# Shaping an antibody against a sigma-70 region 2 domain

How does an antibody grip a surface where charged and oily side chains lie side by side? Charges need partners when they leave water, while hydrophobic groups need a close fit. That is the problem posed by a patch of helices and a short loop on our target, an RNA polymerase sigma-70 region 2 domain-containing protein from Eubacteriales. Every structure and binding effect here is computed rather than measured.

Target: MNDETIVSLYWARDESAIAETSSKYGGLCNHIANYILSNYQDREECINDTYLAVWNAIPDKHPNRFSVFLSRIVRNLALKKYEYISAAKRNPSVVTSLEELGD

Starting antibody Fv: VH: EVQLVESGGGLVKPGGSLKLSCTASGFTFGSYSMSWVRQTPEKRLEWVAFIVSKVNVKYYPDTVKGRFTISRDNAENTLYLQMSSLKSEDTAIYYCARKFGQNVDYWGLGTTLTVSS VL: DIQMTQSPSSLSASLGGRVTITCKASQDIRKYIAWYQHKPGKGPRLLIHYASTLQPGIPSRFSGSGSGRDYSFSISNLEPEDVATYYCLQRYRISSFGAGTKLELK

Predicted structure:
Amino acid sequence: MNDETIVSLYWARDESAIAETSSKYGGLCNHIANYILSNYQDREECINDTYLAVWNAIPDKHPNRFSVFLSRIVRNLALKKYEYISAAKRNPSVVTSLEELGD
Amino acid sequence: EVQLVESGGGLVKPGGSLKLSCTASGFTFGSYSMSWVRQTPEKRLEWVAFIVSKVNVKYYPDTVKGRFTISRDNAENTLYLQMSSLKSEDTAIYYCARKFGQNVDYWGLGTTLTVSS
Amino acid sequence: DIQMTQSPSSLSASLGGRVTITCKASQDIRKYIAWYQHKPGKGPRLLIHYASTLQPGIPSRFSGSGSGRDYSFSISNLEPEDVATYYCLQRYRISSFGAGTKLELK
């Protein structure tokens, strides 16, 4: 399925858009997440969060290059999760403060 | 004809666990995203779990995250909701729901969970 | 999270009359709203999607309108079969429901 058709499914609020994204770009998302996150469960959560972020963003966004848009989101979420995990290992009490920062 | 039949509801004490099932017929089950929605005694409707078709992608609201797990068996045309650490606030009628396009287009008849001492 | 504020919580109206139910969203939902009818002992029934589009087989006495954050649902020529609870549902993001409106006939 081409990217324009996948994006149109997001516009239609059709959840098959997530399945089509995973089918076409799941390998790409996993590759990017694997570069940053070593734990399988953390990568799986990051990738699921990526699809939700795309779902929430597309009604307001018109990505010219869907794969680049997707790659930016997964990378940003993986980096956020890496920072959260790293802070938790050093000082568990700091974790709540990092979650509150968002962004 | 599309049919969704929920089962497995009952009476459970707080802190307990229960697994709901939903048997689907009349459509290609694996091709559809599925959801669990509950109706509280106050008649409010709340989604509690969502599973995307064909992929292992699942979503939960914060009220049940970490306590509820949605799963499906496409070979058996069955949707599941594993519930643990049950609270009195989880008392509700639980509906299995099929998603198509932007809509939830078919619902089951529901199965009742009561959480009380 | 998108809150859906549904009003009123209950209605009583005469046979043949007209009622209107409203839902206000906490943010612009761009007409991604559906309306459901729920009767005891049955699953909910989809009536209207995308603010104003009737599902196939739904009588034209049901209608919906609105945009942005403000949406309305109306039933004209009320019939005994219309006694039910009605819900709005937003689909702009991960779904959330209005609190419901119970309709009774006088």

Residues are numbered sequentially along each chain. We compare each candidate with the reference, the best design so far.

## 1. Heavy-chain V57A, Y59V and G101H

Heavy-chain V57 rests on target I18, N48 and Y51. Y59 hydrogen-bonds to the N48 and L52 backbone, and G101 grazes target residues 13–15. Predicted binding is essentially unchanged, so the reference stays. A57 keeps only Y51 and V59 only L52, but new interactions, including a hydrogen bond from H101 to target D14, may compensate.

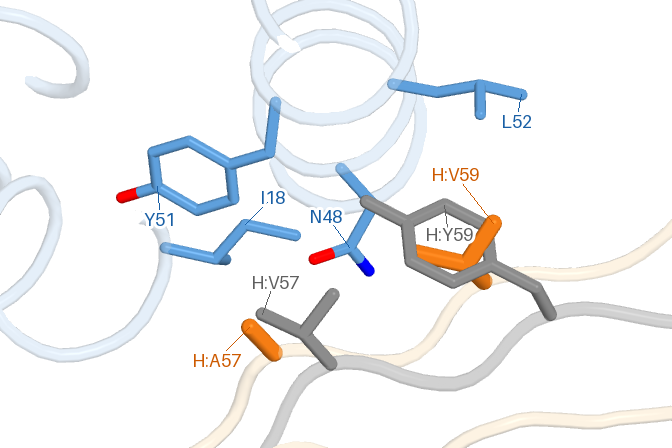
Heavy-chain Y59V and V57A near target I18, N48, Y51 and L52, with old side chains gray, new ones orange and target residues blue. These views use one predicted model apiece and draw its polar contacts as dashes; some don't hold up in repeat predictions, and the text doesn't count them.

## 2. Heavy-chain S33Y, V55M and Q102V

Heavy-chain S33 brushes target E15, V55 sits against A19 and S22, and Q102 against R13. This candidate is expected to be a weaker binder and is dropped. No reliable complex emerges, so we cannot assign blame.

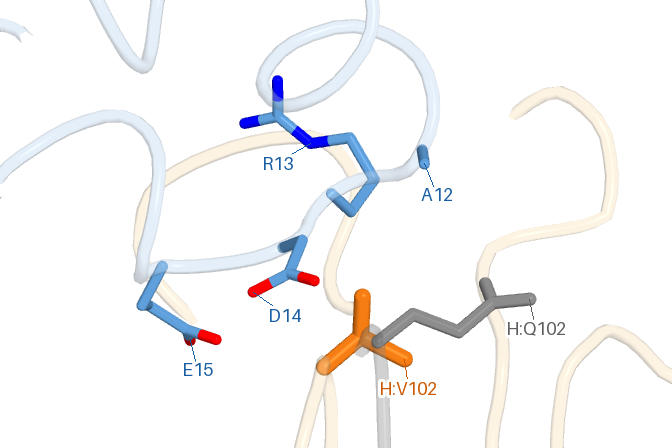
Heavy-chain Q102V beside target A12, R13, D14 and E15.

## 3. Light-chain Y92K

Light-chain Y92 hydrogen-bonds to target D60, leans on P59 and binds R13 through its own backbone. The substitution is predicted to improve binding, and becomes the reference. Lysine keeps the P59 and R13 contacts and forms a salt bridge with D60. Pairing opposite charges probably explains the gain.

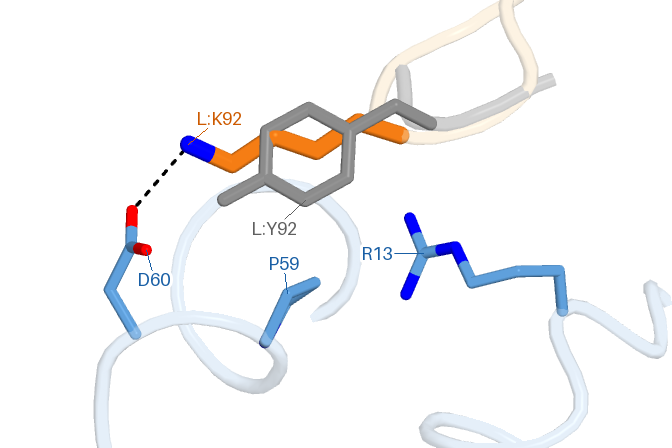
Light-chain Y92K with target R13, P59 and D60.

## 4. Heavy-chain V57G

In this reference, heavy-chain V57 lies against target N48. Glycine is predicted to impair binding severely, so valine stays. G57 makes no lasting contact, and heavy-chain V52 loses target A19. Removing the side chain likely leaves a gap and loosens this loop, CDR-H2.

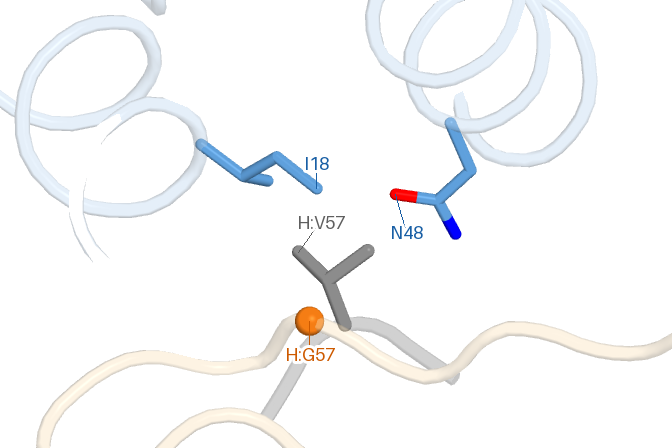
Heavy-chain V57G near target I18 and N48.

## 5. Heavy-chain S53L

Heavy-chain S53 only skims target A19. We expect about the same binding with leucine, and keep the reference. L53 reaches target S16 and A19, but covering these small residues apparently adds little.

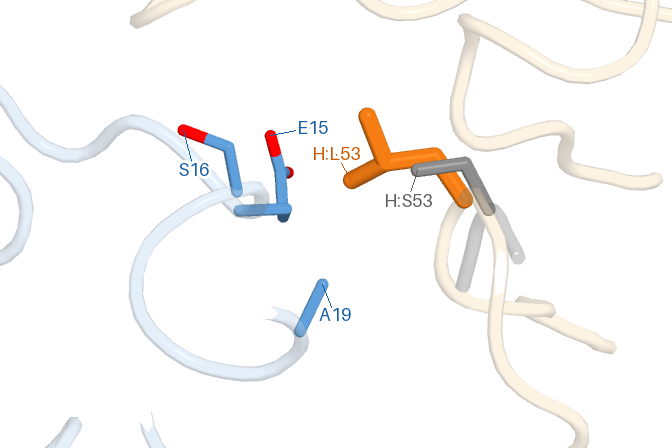
Heavy-chain S53L beside target E15, S16 and A19.

## 6. Heavy-chain V57L, Y59R and G101N

Heavy-chain V57 and Y59 both meet target N48, with Y59 bonding to its backbone and also covering L52. G101 lies lightly against target residues 13–15. A much weaker binder is expected, and we discard it. The complex is too uncertain to interpret, though arginine may fit poorly beside hydrophobic L52.

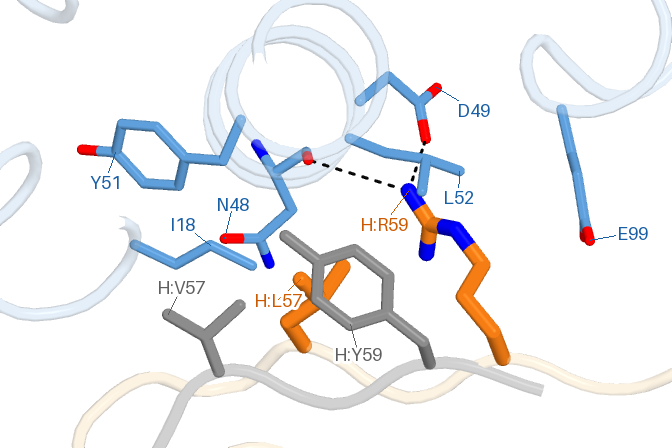
Heavy-chain Y59R and V57L near target I18, N48, Y51 and L52.

## 7. Heavy-chain Q102K; light-chain Y32W, R91Y and K92E

All four original residues touch target R13. Light-chain Y32 also bonds to the target W11 backbone, while R91 and K92 form salt bridges with target E15 and D60. The set is predicted to impair binding greatly and is rejected. There is no dependable structure, but removing both bridging charges and placing glutamate by D60 are plausible causes.

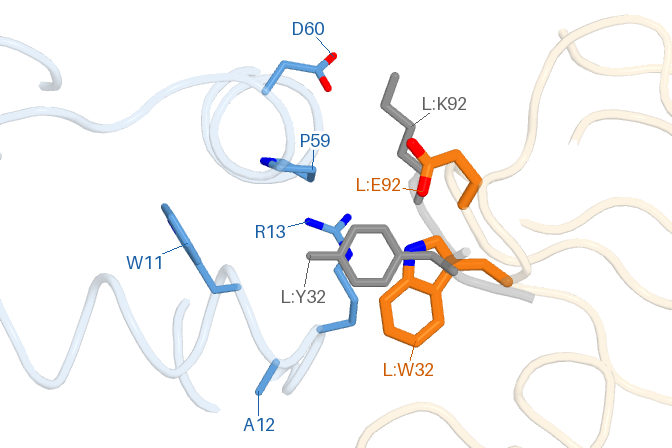
Light-chain Y32W and K92E near target W11, R13, P59 and D60.

## 8. Heavy-chain V55Y; light-chain R30K and R91W

Heavy-chain V55 contacts target A19, light-chain R30 bonds to the target P59 backbone, and R91 holds target R13 and E15. This candidate is expected to be a far weaker binder, so the reference stands. Its placement is unresolved; two bulky rings may be hard to accommodate.

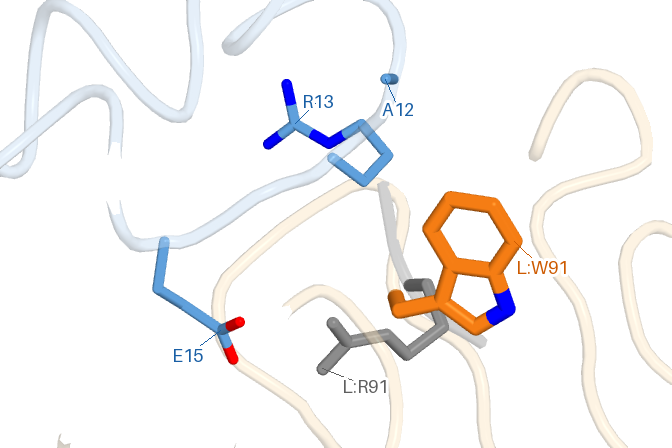
Light-chain R91W beside target A12, R13 and E15.

## 9. Heavy-chain V57A and Y59F; light-chain R30K and Y32L

Heavy-chain V57 touches target N48. Heavy-chain Y59 and light-chain R30 and Y32 bond to the target backbone at N48, P59 and W11, respectively. Together the substitutions are predicted to impair binding, and none is kept. K30 gains a salt bridge to target D60, but A57 barely reaches the target. Both tyrosine hydrogen bonds disappear, which may outweigh that gain.

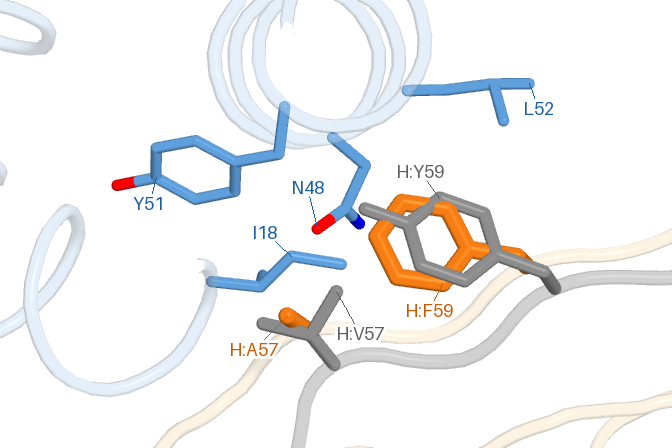
Heavy-chain Y59F and V57A with target I18, N48, Y51 and L52.

## 10. Heavy-chain F50W; light-chain R91F and I94V

Heavy-chain F50 lies against target E15, light-chain R91 pairs with that same glutamate, and I94 covers target L52. Binding is predicted to hold level, leaving the reference in place. The salt bridge goes, but heavy-chain W50 and S33 now hydrogen-bond to E15, and W50 reaches target I18 and W55. These contacts may make up the loss.

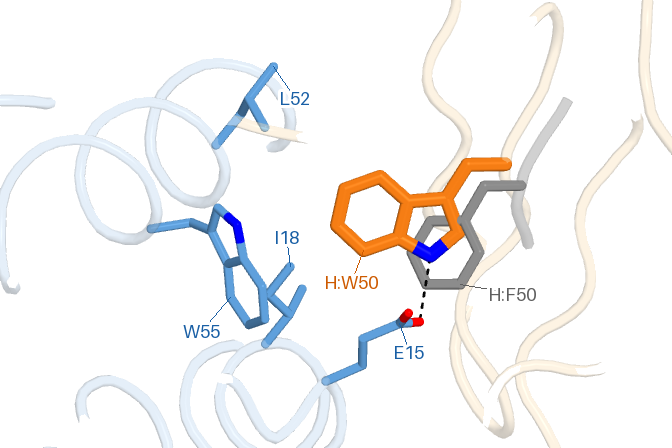
Heavy-chain F50W among target E15, I18, L52 and W55.

## 11. Heavy-chain F50Y and G101K; light-chain R30W and Y32Q

Heavy-chain F50 and, faintly, G101 touch target E15. Light-chain R30 and Y32 bond to the backbone of target P59 and W11. We expect a much weaker binder and set it aside. Y50 gains a hydrogen bond to E15, but both light-chain bonds vanish, as does heavy-chain Y59's to target N48. Losing these anchors probably matters.

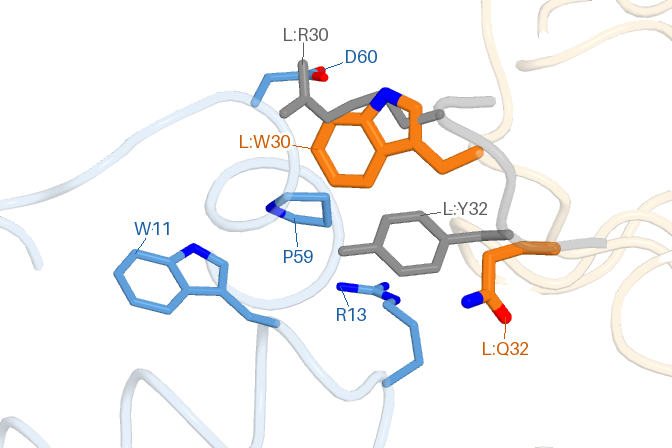
Light-chain R30W and Y32Q near target W11, R13, P59 and D60.

## 12. Heavy-chain V55P and G101H; light-chain K92R and R93V

Heavy-chain V55 meets target A19, and G101 grazes D14. Light-chain K92 pairs with target D60, and R93 rests on N56. The combination is predicted to impair binding and is not retained. H101 bonds to D14 and R92 keeps the salt bridge. However, R92 approaches the like charge of target R13, and P55 loses A19; either could be costly.

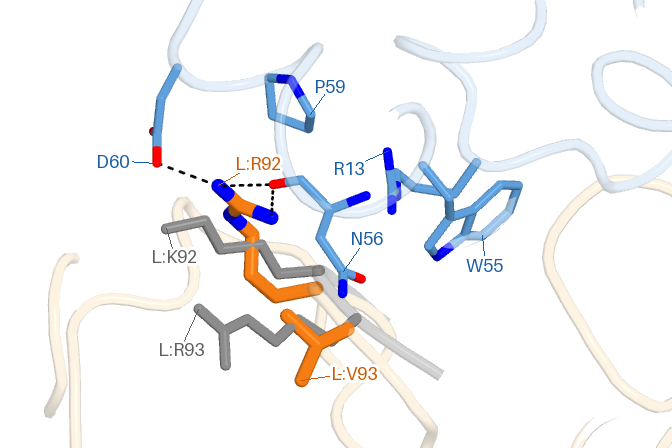
Light-chain K92R and R93V with target R13, N56, P59 and D60.

## 13. Heavy-chain F29V, F100G, G101K and N103P

Of these heavy-chain residues, only G101 has even a slight contact, with target residues 13–15. This candidate is expected to be a far stronger binder and becomes the reference. The contacts do not explain it: G100 just brushes target E15, and K101 target A12 and D14. Glycine and proline may reshape CDR-H3, but no substitution can be credited individually.

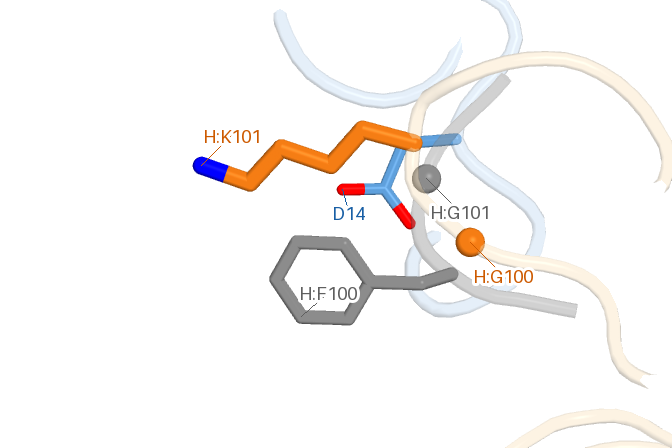
Heavy-chain G101K and F100G near target D14.

## 14. Heavy-chain S53L, V57I and K99S

Heavy-chain S53 skims target S16 and A19, V57 touches N48, and K99 forms a salt bridge with E15. The trio is predicted to improve binding, and we carry it forward. L53 covers E15 and S16, and I57 adds target Y51. E15 now hydrogen-bonds with heavy-chain S99, S33 and the G100 backbone. This network and the fuller packing may together outweigh the lost bridge.

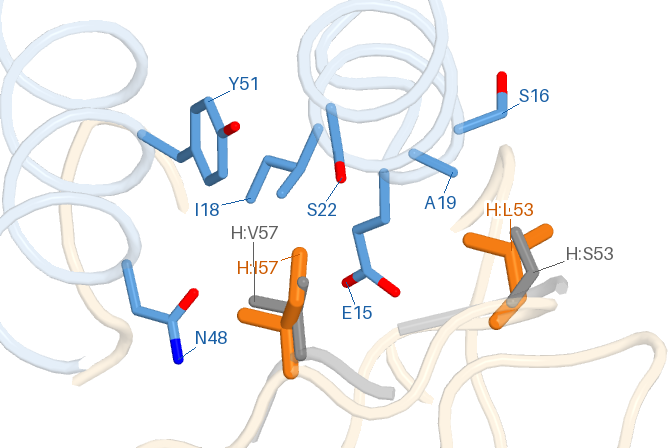
Heavy-chain V57I and S53L with target E15, S16, N48 and Y51.

## 15. Heavy-chain L53W and G100K; light-chain R93F

Heavy-chain L53 covers target E15 and S16, G100 bonds twice to E15, and light-chain R93 touches target N56. A weaker binder is expected, so the reference holds. W53 trades E15 for target A19, K100 keeps only one E15 bond, and light-chain I94 loses its bond to N56. The larger side chains may disturb the fit.

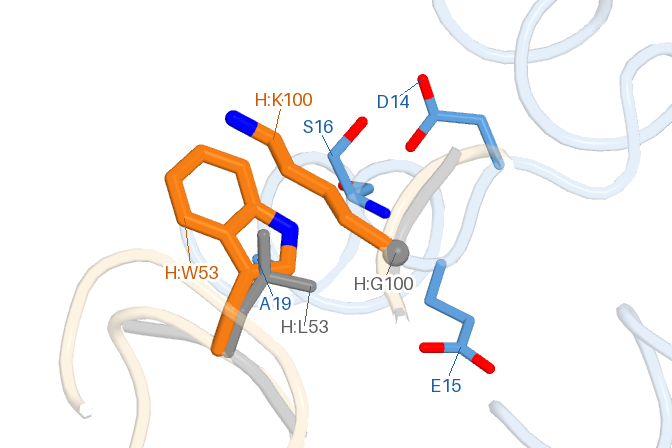
Heavy-chain L53W and G100K beside target D14, E15, S16 and A19.

## What this target wants

The best design is candidate 14, predicted to bind far more strongly than the start. It carries light-chain Y92K and heavy-chain F29V, S53L, V57I, K99S, F100G, G101K and N103P.

Final design: VH: EVQLVESGGGLVKPGGSLKLSCTASGFTVGSYSMSWVRQTPEKRLEWVAFIVLKVNIKYYPDTVKGRFTISRDNAENTLYLQMSSLKSEDTAIYYCARSGKQPVDYWGLGTTLTVSS VL: DIQMTQSPSSLSASLGGRVTITCKASQDIRKYIAWYQHKPGKGPRLLIHYASTLQPGIPSRFSGSGSGRDYSFSISNLEPEDVATYYCLQRKRISSFGAGTKLELK

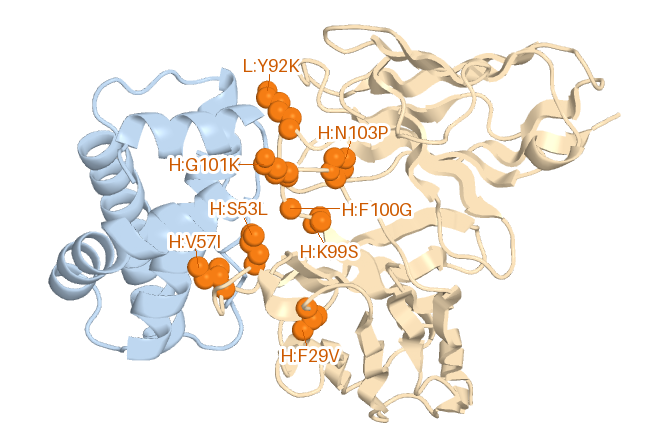
The final complex, with target pale blue, antibody pale orange and changed side chains as orange spheres.

The predictions favor surrounding target E15 with polar partners: heavy-chain S33, S99 and the G100 backbone, plus light-chain R91. They favor lysine at light-chain 92 facing target D60, and a branched hydrophobic residue, valine or isoleucine, at heavy-chain 57 against target N48. Heavy-chain Y59 and light-chain Y32 and R30 appear worth keeping for their hydrogen bonds to the target backbone, and the CDR-H3 substitutions are best kept together.

They disfavor glycine at heavy-chain 57. Less certainly, since these come from combined substitutions, they argue against replacing heavy-chain V55, adding bulk at heavy-chain 100, or putting glutamate or arginine at light-chain 92.